# Reading a minibinder interface on a HIT domain protein

Target, a HIT domain-containing protein from Actinomycetes: MTTLFSRIIAGELPGRFVWQDPEIVAFLSIAPLRPGHTLVVPRREVDRWTDADGALLARCFEVAQAIGQGVQRAWNAPRAGLVIAGFEVPHLHIHVAPVWDMSDFDFSKAKQEEDQSAMDEAAAKLRAALLELGYEQAGDFGPGV

Starting minibinder, 73 residues: MIVRVYAFKYMGRWVGIFQFPDPETGEEKLRQLSVPPEQVAELEDGFYEVDLDDEQAEKLQNGKIVTVKVRKV

Co-folded model of the target and the binder:
């Protein structure tokens, strides 16, 4: 079975990628809670995080931590927020975003019609922050990512 | 112009995503568009075609969301 995220990972559908390694990718949400709202996604399809093996989860959280450092740096945010929900796409993904208070976790306020050029800029900004932090995974995107 | 979009339901709304080349650099950029409410009930996840007029194409290039009817491929 091929999920929306597997199609994006395979290059069949577009994504604003900010991280890739052999097991994990990350790309921006198309309906961000805040600029820089990123999805950390394993290449391997697993629906619910509660069904994933521990090693895969550990890798996902290592990458989520790196993305969190990146968004805090790029947006000078006091915290990086992290949520696993999974209702929209049956493919494990961790939401990571820069946050300033609890209202930033309100998905009903996610902006789906915000300036898409600003989303292009957010991707570049996050990549730059991750590279400054020493994460080479943010700068080396091969074919098929 | 005619573009092929992948339409799907996301957070209670139908969106179409596609790659749109920057006219000056040729760099592919992700762009989104919306589907009119009257079409929502008949859509399934999948590929569709959209015929964009010049104004719509310019808005999408500039990062704006447009609402356009989609056609089954």
């Amino acid at each position: 079975m091929t999920t929306l995220f597997s199609r994006i990972i395979a290059g069949e559908l577009p994504g604003r990628f900010v991280w890739q390694d052999p097991e994990i990718v990350a790309f921006l949400s198309i309906a961000p809670l805040r600029p820089g709202h990123t999805l950390v996604v394993p290449r391997r399809e697993v629906d619910r995080w509660t069904d994933a093996d521990g090693a895969l989860l550990a890798r996902c959280f290592e990458v989520a931590q790196a993305i969190g450092q990146g968004v805090q740096r790029a947006w000078n945010a006091p915290r990086a927020g992290l949520v696993i929900a999974g209702f929209e796409v049956p493919h494990l993904h961790i939401h990571v975003a820069p946050v300033w208070d609890m209202s930033d976790f309100d998905f009903s306020k996610a902006k789906q019609e915000e300036d898409q050029s600003a989303m292009d800029e957010a991707a570049a900004k996050l990549r730059a922050a991750l590279l400054e932090l020493g994460y080479e995974q943010a700068g080396d995107f091969g074919p098929g990512v | 112009m005619i573009v092929r979009v992948y339409a799907f339901k996301y957070m209670g709304r139908w969106v179409g995503i596609f790659q749109f080349p920057d006219p000056e650099t040729g760099e592919e950029k992700l762009r989104q568009l919306s589907v009119p409410p009257e079409q929502v009930a008949e859509l399934e996840d999948g590929f569709y075609e959209v015929d964009l007029d010049d104004e719509q194409a310019e808005k999408l290039q500039n990062g704006k969301i447009v609402t356009v009817k989609v056609r089954k491929v």

The site spanned the target's N-terminal segment from L4 to R16, loops around I30 and E88, and a stretch from F107 to D120. The binder met it with a β-sheet and adjoining loops. Binder Y6 and F8 covered target L4, while binder strand 3 ran past target P14, R16 and Q116.

All structures and binding outcomes here were computed predictions, not measurements. Each mutant was made from the best design so far, called the parent, and compared with it. Target residues are marked as such; all others belong to the binder.

## Strand 1 and the adjoining loop

Mutant Y10N; predicted target binding was preserved. On strand 1, the tyrosine had lain against target I30, A31 and E88, whereas the smaller asparagine reached only I30. M11 also lost its packing with target E88, and Y6 gained contact with target R7. The ring appeared dispensable, but the parent stayed.

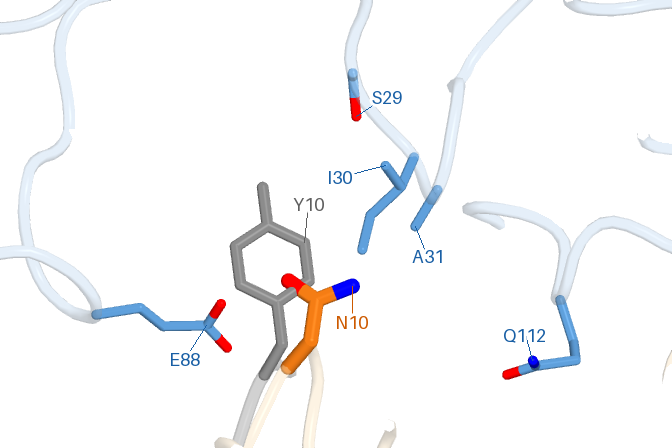
Y10N near target I30, A31 and E88, with the old side chain in gray, the new one in orange and target residues in blue. Here and below, any dashes link polar atoms that lie close in one sampled model; only those that persist from model to model count as bonds in the text.

Predicted binding with F8M+M11E+F18Y worsened sharply, and the mutant was dropped. F8 had covered target L4 and I30, M11 had met target E88 and F107, and F18 on strand 2 had only grazed target P14. The mutant could not be placed reliably, so its contacts were unknown. Losing an aromatic ring and putting an acid beside target E88 were both plausible causes.

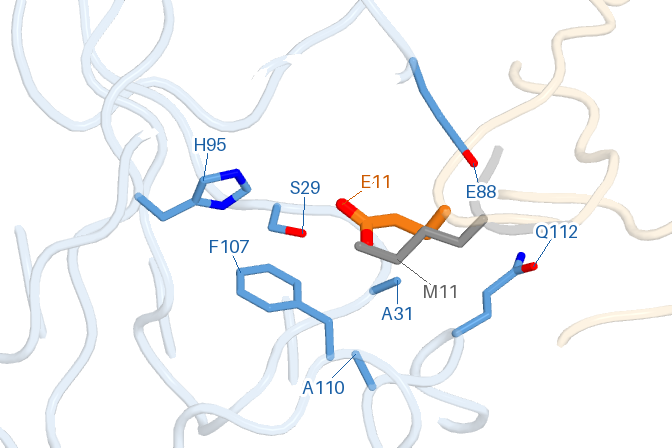
M11E, with target A31, E88 and F107.

## The strand 3 face and its neighbors

According to the prediction, the L30M+Q32K variant bound the target better than the parent. M30 kept the leucine's contacts with target P14, G15 and R16, including the backbone hydrogen bond to R16, but lost target I30. K32 gave up the glutamine's hydrogen bond with target Q116 and bonded instead to the backbone of target I30 and Q112. Lysine's long reach and charged tip suit exposed carbonyls, which may explain the gain, although neither mutation was tested alone. Nearby, Y6 gained a hydrogen bond to target R7, and K64 lost one to target Q116. This mutant became the parent.

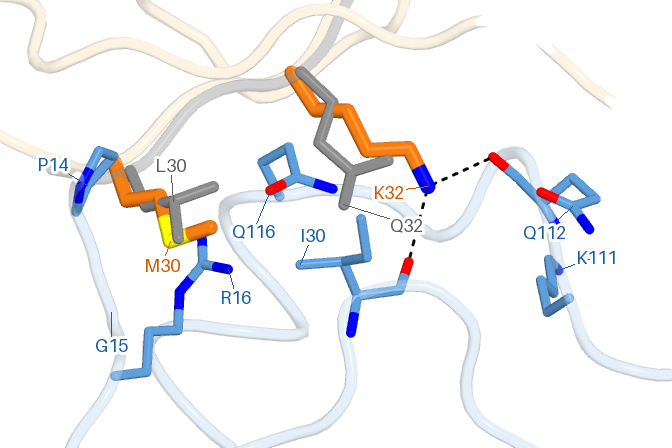
L30M+Q32K among target P14, R16, I30, Q112 and Q116.

Note: F8L+Y10F+F18Y was expected to weaken the complex greatly. L8 lost target I30 and only brushed target L4. F10 lost target E88, as did the backbone hydrogen bond from M11, while Y18 remained marginal. Since position 10 had tolerated asparagine, suspicion fell on the missing ring at position 8. However, both F8 mutants also carried F18Y, so blame could not be assigned. The parent was retained.

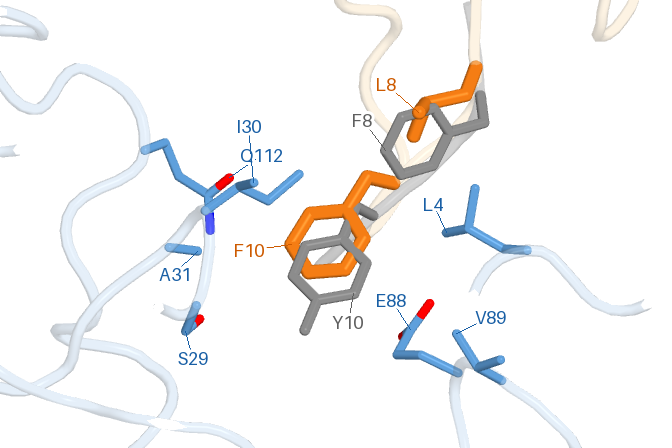
F8L+Y10F beside target L4, I30, A31 and E88.

Mutant R13L+M30Y+S34N; predicted target binding was greatly diminished. L13 on strand 2 still touched target Q112, Y30 kept the methionine's partners, and the previously idle position 34 now skimmed target E113. These contacts did not explain the loss, and the mutant was discarded.

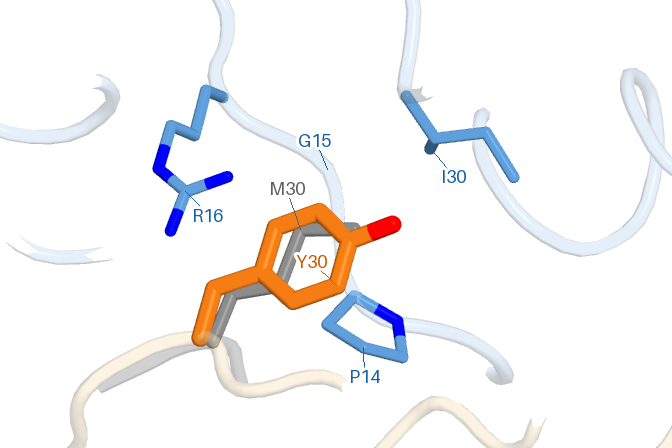
M30Y against target P14, G15 and R16.

Predicted binding with R13Y+M30V worsened, leaving the parent in place. Again position 13 stayed against target Q112, and position 30 against target P14, G15 and R16. Both this mutant and the previous one removed the positive charge at 13 and the flexible chain at 30. Either might have mattered in ways that the unchanged contacts did not reveal.

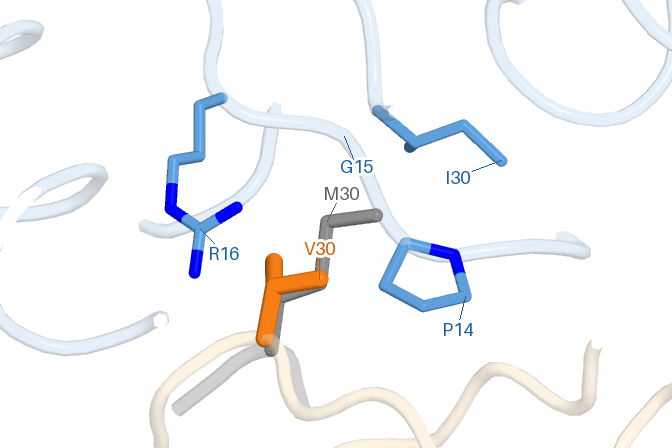
M30V against target P14, G15 and R16.

## Polar contacts on strands 2 and 3

According to the prediction, the Q19R variant bound the target better than the parent. The glutamine on strand 2 had simply rested on target P14. Arginine kept that contact and added hydrogen bonds to the backbone of target G11 and L13, while F47 gained contact with target E12. A guanidinium group can donate to several carbonyls at once, which probably suited this loop. Q19R was carried forward.

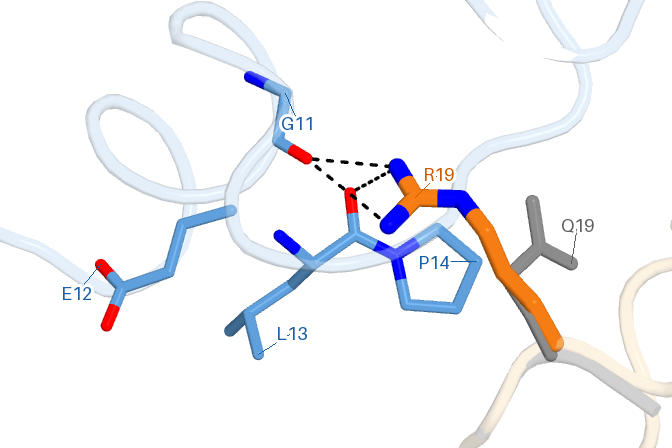
Q19R beside the target loop of G11, E12, L13 and P14.

Note: R31D was expected to weaken the complex greatly. R31 on strand 3 had lain along target Q116 and formed a salt bridge with target D120, despite the like charge of target R16 nearby. Aspartate lost the bridge and hardly reached Q116. The backbone hydrogen bonds from M11 to target Q112 and from N62 to target S117 also disappeared. K29 took up pairing with target D120, and E28 gained a backbone bond to target G144, evidently without compensating. The arginine was kept.

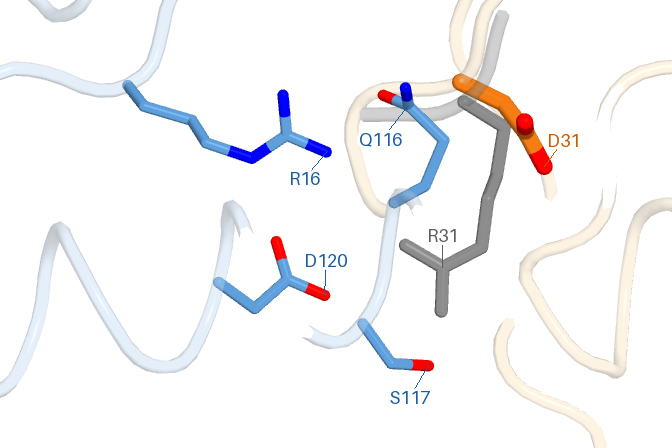
R31D with target R16, Q116, S117 and D120.

## The edges of the sheet

Mutant Y6F+Y10N; predicted target binding was preserved. F6 on strand 1 lost the hydrogen bond to target R7 but still covered target L4, R7 and L13, suggesting that the ring mattered more than its hydroxyl. N10 again touched only target I30, and M11 lost its bond to target Q112. Neither mutation was adopted.

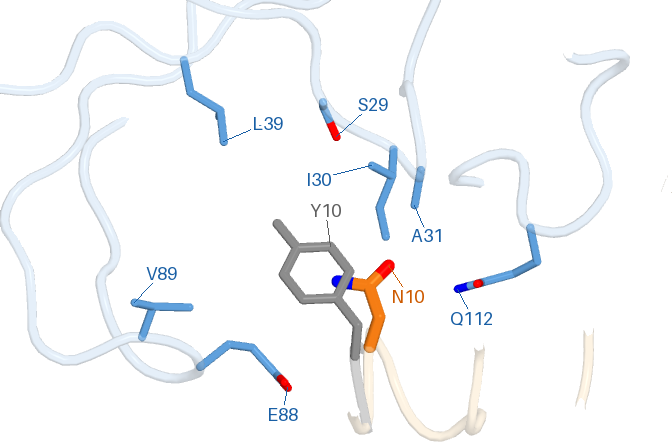
Y10N with target I30, A31, E88 and Q112.

Predicted binding with F47Y+I65T held. On strand 4, Y47 kept its packing with target E12 and L13 and added a hydrogen bond to E12, as did R19 to that residue's backbone. In the loop, the smaller, polar T65 retained only glancing contact with target E113 and Q116. The effects may have cancelled, or both may have been small. The parent was unchanged.

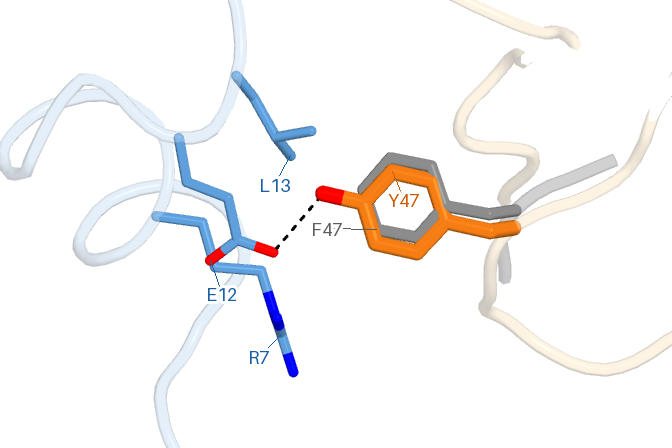
F47Y next to target R7, E12 and L13.

According to the prediction, Y10N alone, now on the parent containing R19, bound about as well as that parent. Asparagine once more gave up target A31 and E88, and M11 lost its backbone bond to target Q112. These contacts again seemed expendable, though with nothing gained the tyrosine stayed.

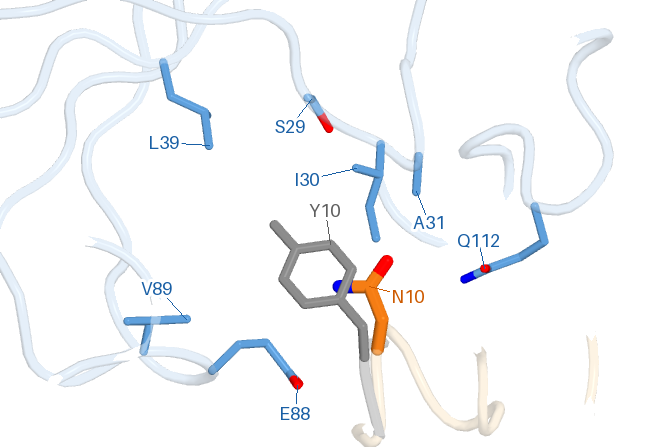
Y10N near target I30, A31 and E88.

Note: K9L was expected to leave the complex essentially unchanged. Neither lysine nor leucine at this strand 1 position made lasting contact with the target. Strand side chains alternate in direction, so residue 9 probably faced away from the surface used by F8 and Y10. It was not adopted in this round.

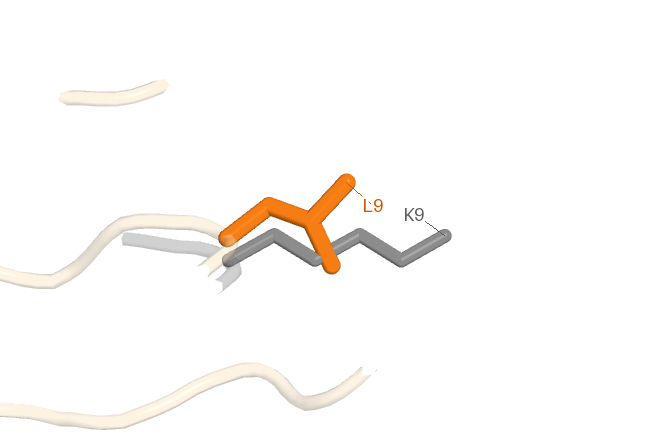
K9L, with no target residue near enough to draw.

## Around the target's Q112 to D120 stretch

Mutant Y10S+R31E+N62Q; predicted target binding was diminished. S10 traded the tyrosine's packing for a backbone hydrogen bond to target Q112. E31 still lay against target Q116 but lost the salt bridge to target D120, which K29 again took over. Q62 on helix 2 lost the backbone bond to target S117, and K64 lost a salt bridge with target D115. The result agreed with R31D in disfavoring an acid at 31, although the other mutations may have contributed. The mutant was set aside.

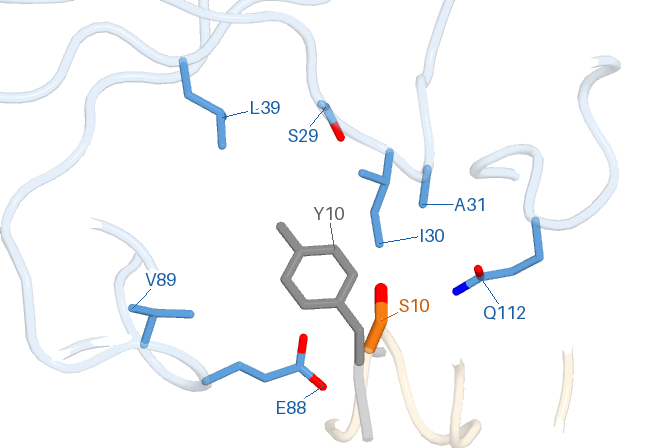
Y10S with target I30, A31, E88 and Q112.

Predicted binding with K9L+S34L+I65V improved. The serine on strand 3 had made no stable contact, whereas L34 lay against target Q112 and E113, whose side-chain methylenes can support a nonpolar neighbor. V65 kept the isoleucine's contacts with target E113 and Q116, and L9 only grazed target E88. Y10 and K32 gained hydrogen bonds to target Q112, while F47 lost target E12. As K9L alone had been neutral, L34 was the likeliest contributor, though it was never isolated. All three mutations entered the parent.

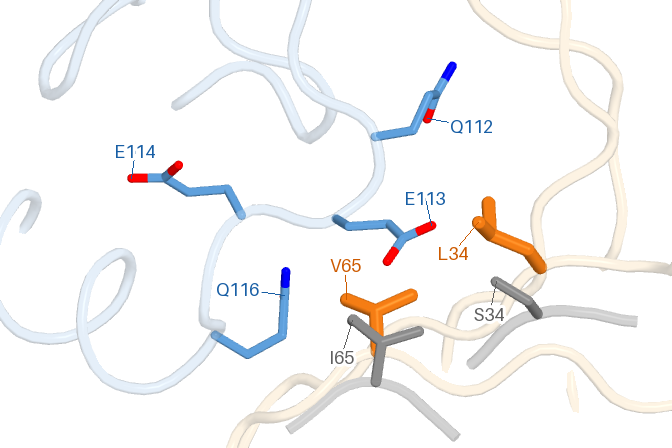
S34L+I65V against target Q112, E113, E114 and Q116.

## The outer surface and the strand 1 rim

According to the prediction, the E38D variant bound much like the parent. This helix 1 residue had no persistent target contact in either form, so shortening it while keeping its charge presumably changed little. The glutamate remained.

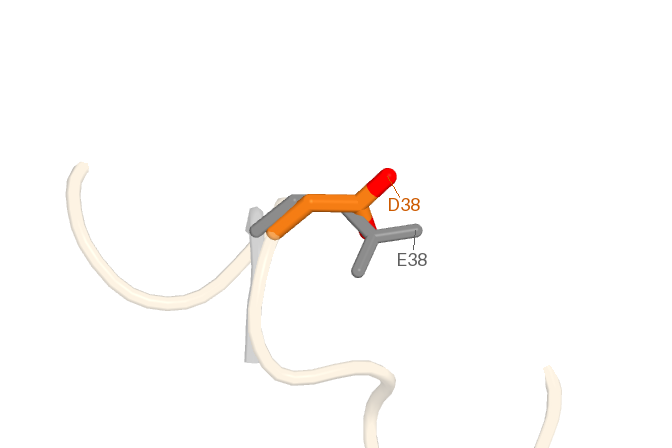
E38D, with no target residue close enough to show.

Note: I2K+Q39H+K69R was expected to leave the complex about the same. These positions, in strand 1, helix 1 and a loop, stayed clear of the target before and after mutation. None was carried forward.

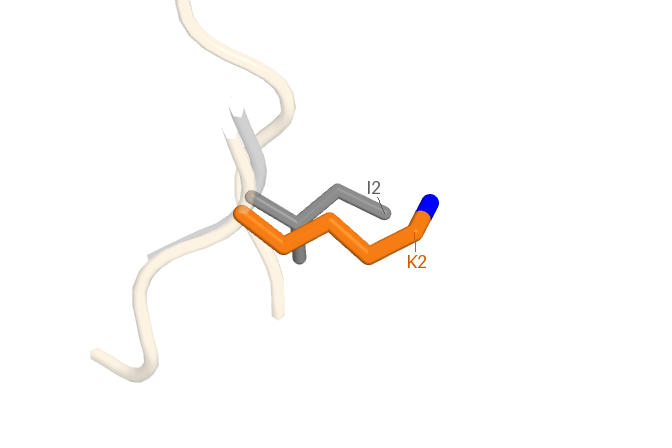
I2K, with no target residue within drawing range.

Mutant Y10N+V15A; predicted target binding was preserved. N10 lost target A31 and E88 but kept target I30 and the backbone bond to target Q112, which needs no particular side chain. V15 on strand 2 had only skirted target I30 and Q112, so alanine had little to lose. K32 shifted its packing from target Q116 to I30. The parent stood.

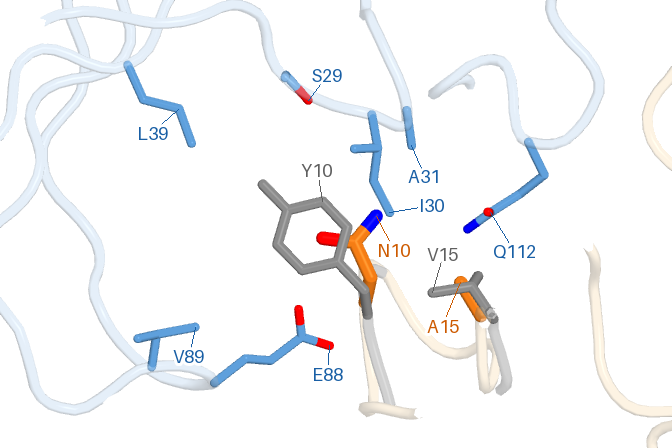
Y10N+V15A near target I30, A31, E88 and Q112.

## What the target wanted from a binder

The best design carried K9L+Q19R+L30M+Q32K+S34L+I65V. It was predicted to bind far better than the start, with a confidently modelled interface.

Final sequence: MIVRVYAFLYMGRWVGIFRFPDPETGEEKMRKLLVPPEQVAELEDGFYEVDLDDEQAEKLQNGKVVTVKVRKV

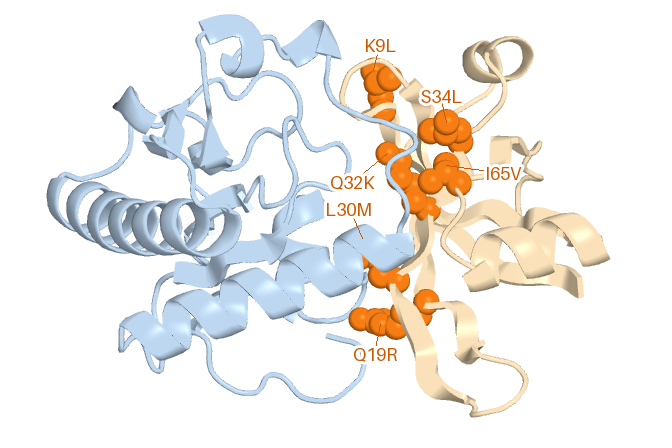
The final complex, with the target in pale blue, the binder in pale orange and side chains changed from the start as orange spheres.

The predictions favored long, basic side chains at the polar contacts. The clearest cases, each tested alone, were R19 reaching the backbone of target G11 and L13, and R31 pairing with target D120. Evidence from combined mutations also favored K32 at the backbone of target I30 and Q112, methionine at 30 against target P14 to R16, and leucine at 34 against target Q112 and E113.

The modelled interface also rested on aromatic rings at 6 and 8 over target L4, and on M11 beside target E88 and F107. Position 6 accepted phenylalanine, position 10 repeatedly accepted asparagine, and substitutions away from the target made little difference.

Above all, the predictions argued against an acid at 31. Less certainly, because the mutations came in groups, they disfavored replacing F8, M11 or R13, introducing tyrosine at 18, and putting tyrosine or valine at 30.